Changing a minibinder against ribosomal protein L29

The target was 50S ribosomal protein L29 from Geomicrobium sp. JCM 19039.

Target sequence: MMIGLLINEKEEVELRDLLYYEWQLLERRLQSEDVSGLSLRAVEEKRDVIRALYKRMERKELIRSYMK

Starting minibinder: MVRITFEDGSTLDIPSSASPRLAMPALAVYLVAQIASNEDSEAARSLARSFARRARERAREEGVEEELEEILERIRRGLS

Folding the sequences together gives this model.
């Protein structure tokens, strides 16, 4: 199990943007298509996972700190 | 530098000099590992596989595919 991530500020921005992008991509899929019955739940669950991860990253709960 | 610390005390370091070509793949690999460790569900595993696939595609474009595969293997062992 991974227990820590140490990155600089530029890498932190990239990580946050990657999480946000993936979260928004799944939200868009849920809103615009095509997703039917059983597949709908699978996409919703993925969106919920990435949203929770983004929120934890945003609050810096996953990153311990290094900043130099 | 991207440093990932595993529960067994080992670390994985990607130095800043290598970071421009590995930064995106390494960050994606980190996300895969965090997703897998936080959820034991098919949705989490599916998302982790999607991130791993995207990381491989980017690493191929950047010419660092072998380096990424070593990182993925180390992360997979750290999750076991």
């Amino acid at each position: 199990m991974m227990i820590g991530l140490l990155i600089n500020e530029k890498e932190e921005v990239e990580l946050r943007d990657l999480l946000y992008y993936e979260w928004q991509l799944l939200e868009r899929r849920l809103q615009s298509e095509d997703v039917s019955g059983l597949s709908l739940r699978a996409v919703e669950e993925k969106r919920d996972v990435i949203r929770a991860l983004y929120k934890r990253m945003e609050r810096k709960e996953l990153i311990r700190s290094y900043m130099k | 530098m991207v440093r990932i610390t595993f529960e067994d005390g080992s670390t994985l370091d990607i130095p800043s000099s290598a970071s421009p070509r590995l930064a995106m793949p390494a960050l994606a690999v980190y996300l895969v590992a965090q997703i897998a460790s936080n959820e034991d569900s098919e949705a989490a595993r599916s998302l982790a596989r999607s991130f791993a696939r995207r990381a491989r595609e980017r690493a191929r474009e950047e010419g660092v595919e072998e380096e990424l595969e070593e990182i993925l293997e180390r992360i997979r062992r750290g999750l076991s």

Every structure and binding outcome here was computed, and none was measured in an experiment.

R3->Y + Y30->F was predicted to impair binding severely relative to the starting design, the first incumbent. The binder's R3, on its first strand, had made a backbone hydrogen bond with target L6 and rested against it, while Y30, on its first helix, had touched target M2 and L5. The variant yielded no reliable complex, and neither change could be blamed individually.

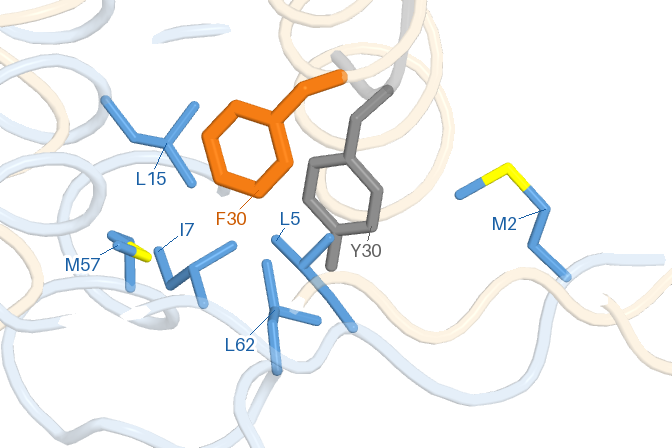
Y30->F laid onto the earlier design's pose near target M2, L5 and L15, with the old side chain gray, the new one orange and target residues blue. Dashes in these pictures mark polar contacts in a single prediction; only those that persist from model to model count as bonds in the text.

I4->L + L31->E strongly disfavored binding in the prediction. Strand residue I4 had touched target M2, and L31, on the first helix, had nestled against target L15, L18 and L19. No dependable pose emerged. Placing a charge among leucines is costly, which made L31->E the likelier culprit, though it was not tested alone.

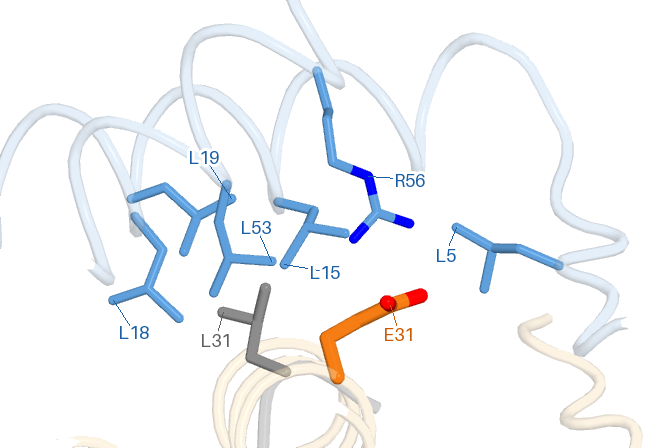
L31->E with target L15, L18, L19 and L53.

For the I4->A + L47->A variant, predicted affinity stayed about level, and the incumbent remained. A4 still reached target M2. On the binder's second helix, L47 had covered target E22, V49 and I50, whereas alanine kept only I50. New contacts elsewhere, including a hydrogen bond from binder S50 to target K46, may have offset the loss.

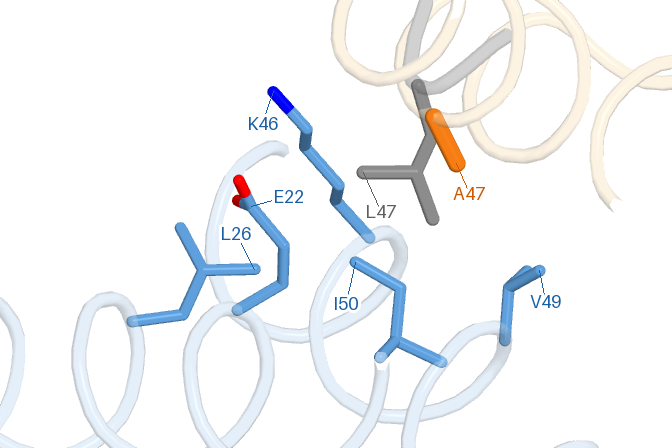
L47->A with target E22, K46, V49 and I50.

V2->L + A43->W was predicted to reduce affinity sharply. The binder's V2 had sat against target I7 and E11, and A43, on the second helix, against target E45 and K46. The variant could not be placed with confidence. Tryptophan may have been too bulky for a spot that suited alanine, but V2->L could also have contributed.

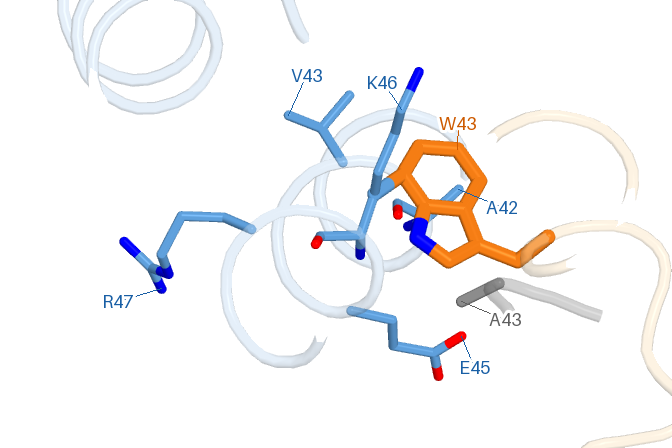
A43->W with target E45, K46 and R47.

Y30->Q probably impaired binding badly, as modelled. The binder's tyrosine had leaned on target M2 and L5, and with glutamine there was no credible complex. A flexible polar amide may be a poor match for these greasy neighbors.

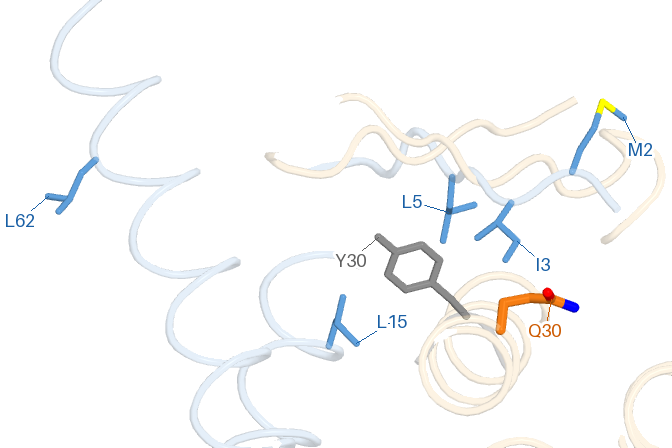
Y30->Q with target M2, I3 and L5.

N38->W, on the binder's first helix, had a neutral influence on predicted binding and was not kept. Asparagine had only grazed target R56, while tryptophan lay against target M1. Binder M24 gained target E11 and L15, but binder L31 lost L15 and L18, so the interface seemed to trade some contacts for others.

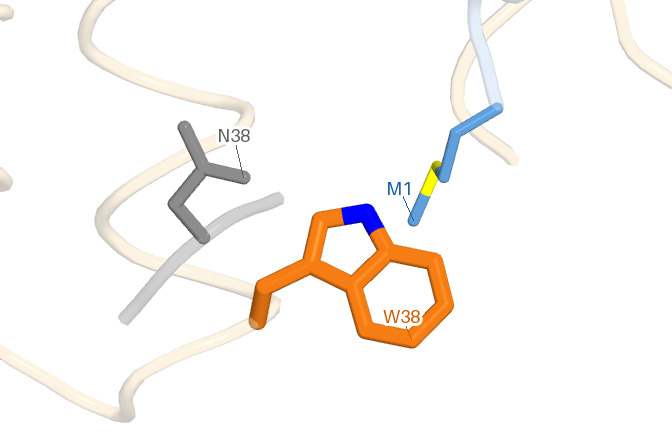
N38->W with target M1, the old binder laid onto the new pose.

For Y30->F alone, computed affinity held roughly steady, and the incumbent stayed. Unlike tyrosine, which touched target M2 and L5, phenylalanine made no persistent contact, so those interactions appeared dispensable. The first variant's large drop therefore pointed to R3->Y, either by itself or in combination.

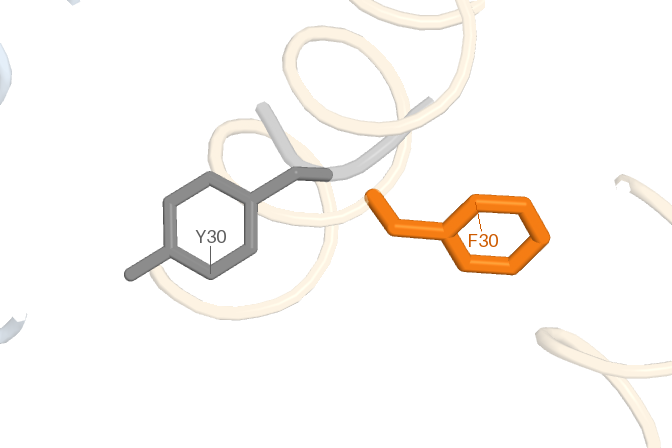
Y30->F with the old binder laid onto the new pose and no target residue close enough to draw.

L79->E was predicted to cut affinity heavily. This leucine, near the end of the binder's third helix, had touched target M1, and the glutamate variant had no trustworthy pose. The charge may have spoiled a hydrophobic contact or unsettled the binder's own fold.

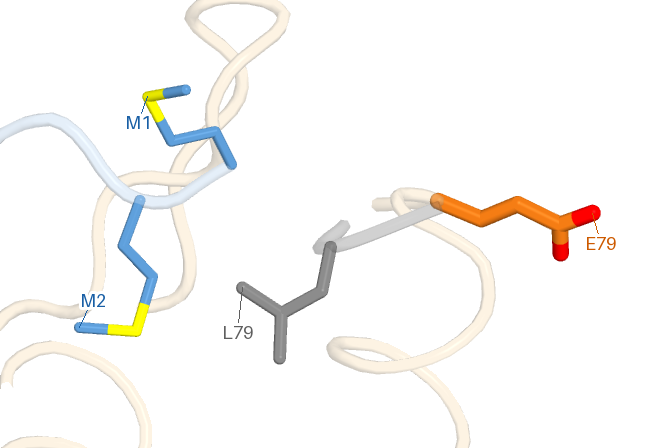
L79->E laid onto the earlier design's pose near target M1 and M2.

V32->L probably improved binding, according to the prediction, and became the incumbent. Valine, on the binder's first helix, had made no lasting contact with the target. Leucine, one carbon longer, reached target L53, plausibly extending the hydrophobic interface. Nearby, binder M24 picked up target E11 and L15, and binder P25 met target L18, although a few contacts, including binder Y30 with target L5, disappeared.

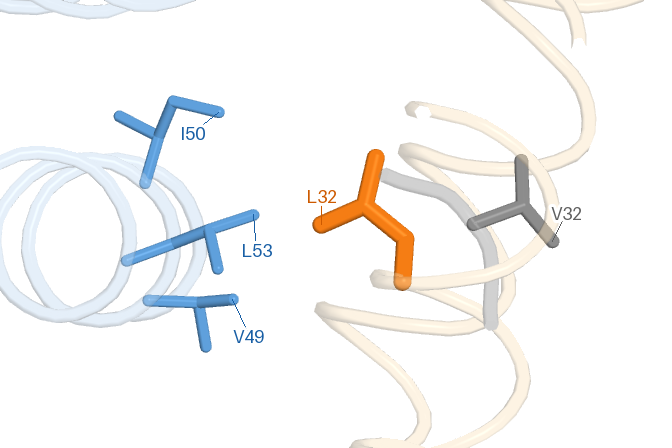
V32->L with target V49, I50 and L53.

F51->Y, on the binder's second helix, disfavored predicted binding and was dropped. Both rings lay against target L18 and E22, and tyrosine added a hydrogen bond to E22. The contacts did not explain the decline, though the new bond may not have repaid the cost of stripping water from the hydroxyl.

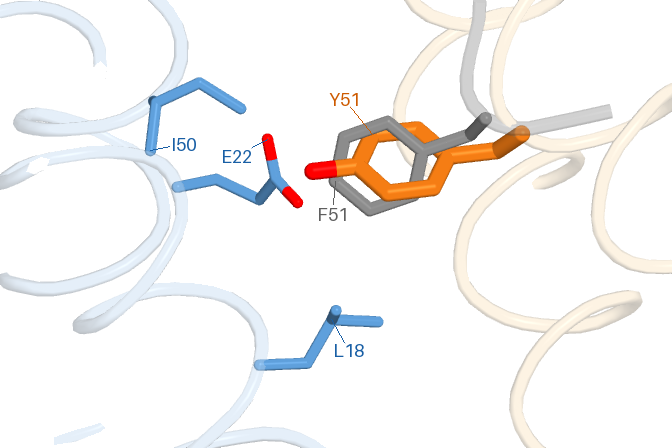
F51->Y with target L18, E22 and I50.

For L47->A, now tried alone, predicted affinity fell. The binder's leucine had spanned target E22, K46 and V49, while alanine touched K46 and I50. Binder S50 again hydrogen-bonded to target K46. The smaller side chain presumably filled this patch less well, but its earlier neutral showing, with I4->A and before V32->L, suggested that the cost depended on context.

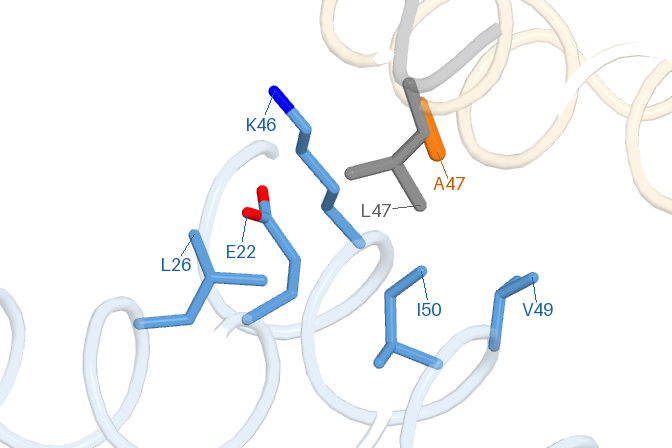
L47->A with target E22, K46, V49 and I50.

E7->M was predicted to weaken affinity greatly. In the loop after the binder's first strand, methionine kept glutamate's backbone hydrogen bond to target M1 and its contacts with target M1 and I3. Only the contact between binder P25 and target L18 went missing, which hardly explained so large a fall.

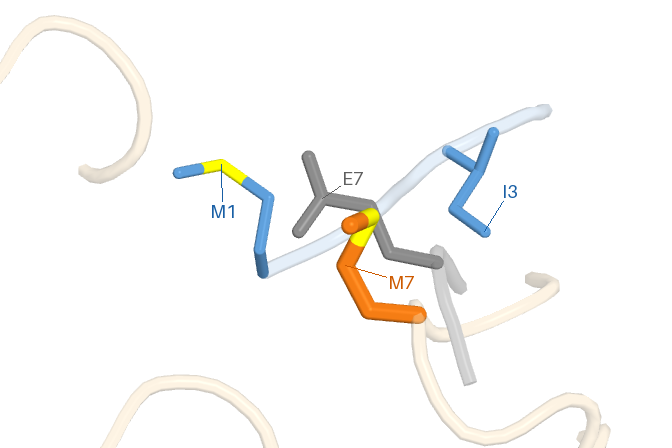
E7->M with target M1 and I3.

L31->K probably did great harm to binding, as computed. In the incumbent, the binder's L31 sat against target M2 and L53, and lysine left no convincing pose. Together with the earlier glutamate variant, this suggested that the hydrophobic surroundings tolerate neither sign of charge.

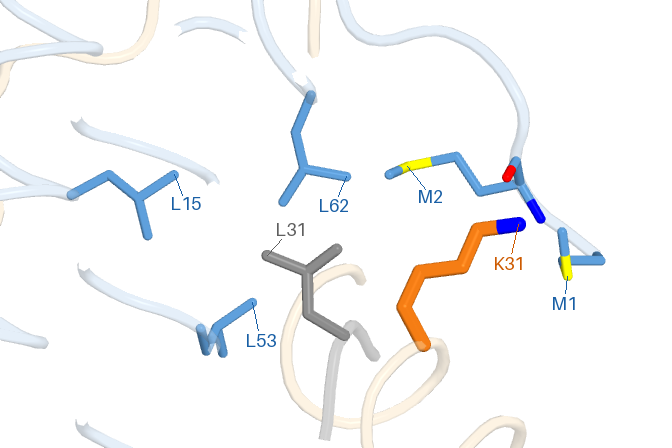
L31->K laid onto the earlier design's pose near target M2, L15 and L53.

R3->L, on the binder's strand, was neutral for predicted binding and was not adopted. Leucine preserved the backbone hydrogen bond with target L6 and added side-chain contact with it. Strand pairing runs through the backbone, which may be why arginine was replaceable, although the tyrosine variant warned that not every side chain would do.

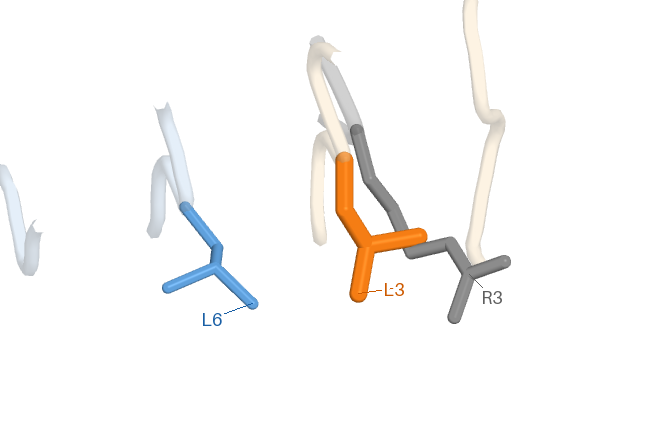
R3->L with target L6.

For the E7->D variant, modelled affinity was about unchanged, leaving the incumbent in place. Aspartate kept the backbone bond to target M1 and added another hydrogen bond to that residue's backbone, but no longer touched target I3. The shorter acid appeared to be an even exchange.

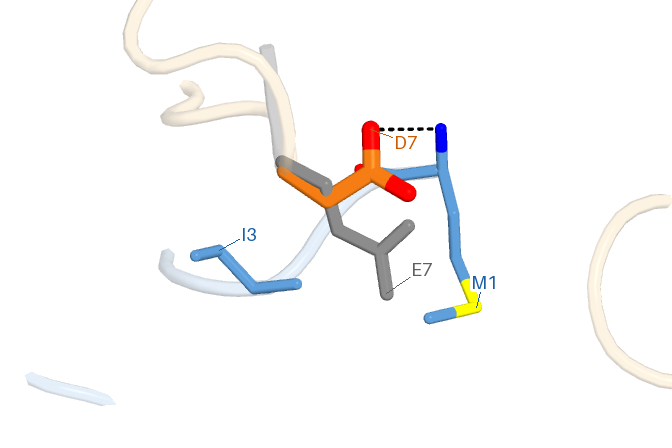
E7->D with target M1 and I3.

L27->V + Y30->A was predicted to enhance affinity, and both changes joined V32->L in the new incumbent. On the binder's first helix, L27 had touched target L5, and valine touched both L5 and L15. Y30 had rested on target M2, whereas alanine merely brushed target I3. Binder I4 moved from target M2 to I3, binder Q34 gained I3, and binder T5 lost its backbone bond and contact with it. Smaller side chains may have let the target's N-terminal segment settle differently, but neither change could take the credit alone.

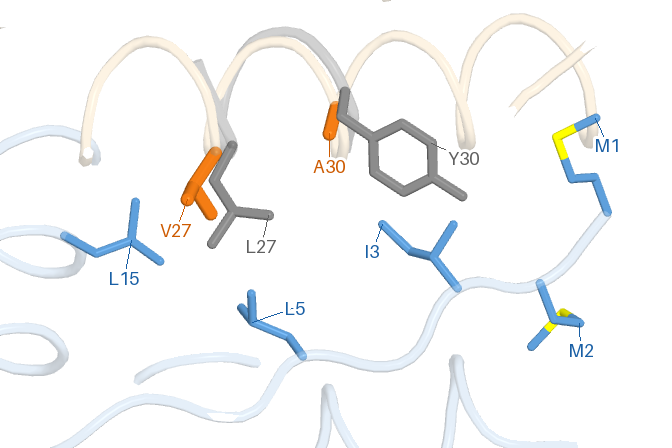
L27->V + Y30->A with target M2, I3, L5 and L15.

E7->P + R49->S probably made no difference to predicted binding, and neither was retained. Proline touched target M1, as the binder's glutamate had, and position 49 on the second helix had no stable target contact either way. Position 7 evidently did not need a charge in this design, so charge loss alone was a doubtful explanation for the methionine result.

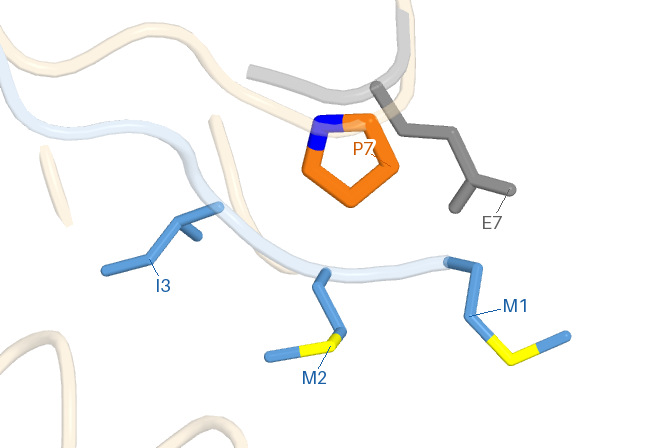
E7->P with target M1, M2 and I3.

Q34->S, on the binder's first helix, had little influence on computed binding, and the incumbent stood. Glutamine had touched target M2 and I3, while serine kept only I3. The longer reach to M2 apparently contributed little.

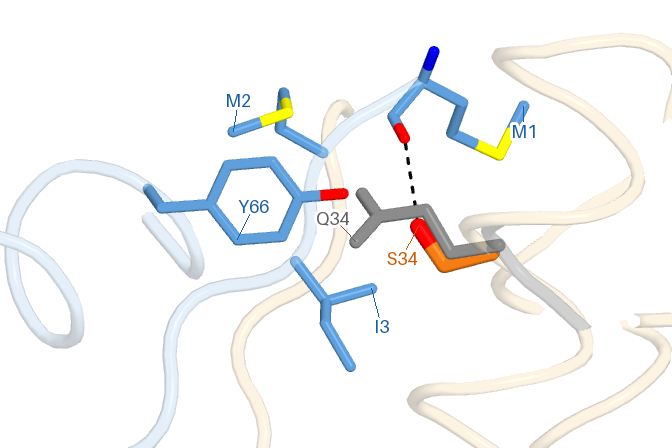
Q34->S with target M1, M2 and I3.

For the E73->R variant, predicted affinity stayed level, and the change was not kept. Neither side chain, on the binder's third helix, engaged the target consistently, which probably explained why reversing the charge mattered so little.

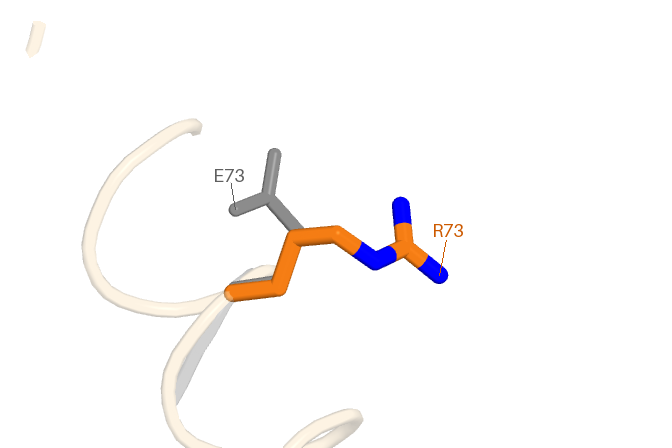
E73->R with no target residue close enough to draw.

The best design overall carried L27->V + Y30->A + V32->L. It had a confidently modelled interface and was predicted to bind far better than the start.

Final minibinder: MVRITFEDGSTLDIPSSASPRLAMPAVAVALLAQIASNEDSEAARSLARSFARRARERAREEGVEEELEEILERIRRGLS

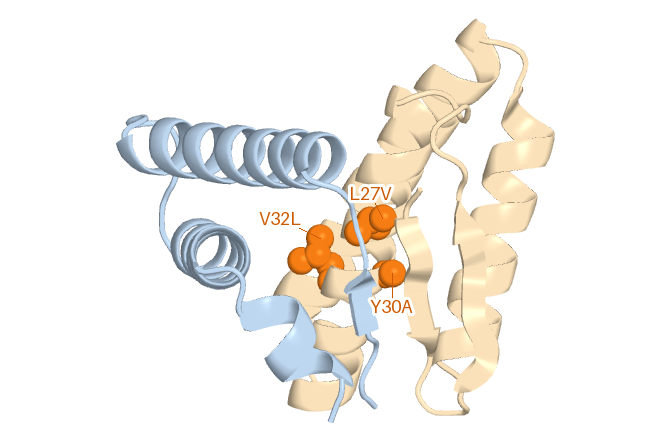
The whole final complex, with the target pale blue, the binder pale orange and the side chains that differ from the start as orange spheres.

The predictions favored a binder that pairs a strand with the target's N-terminal segment and lays hydrophobic side chains across its helices. Binder R3 and T5 made backbone bonds to target L6 and G4. On the first helix, M24, P25 and V27 together covered target L5, L15 and L18, while L31, L32 and I35 gathered around target L53. Leucine was preferred at 31 and 32, and valine at 27 with alanine at 30 was favored as a pair. On the second helix, the predictions favored leucine at 47 against target E22, K46 and V49, and phenylalanine at 51 against target L18 and E22. Binder R54 formed a salt bridge to target E22, though it was never varied.

The predictions argued against charges at binder positions 31 and 79 in the forms tried, and against glutamine at 30, methionine at 7 and tyrosine at 51. Large aromatics at 3 and 43 were suspect, but appeared only alongside other changes. Positions 34, 38, 49 and 73 tolerated their replacements. An added hydrogen bond was no guarantee of better predicted binding, and the gains came from adjusting the size of hydrophobic side chains along the first helix.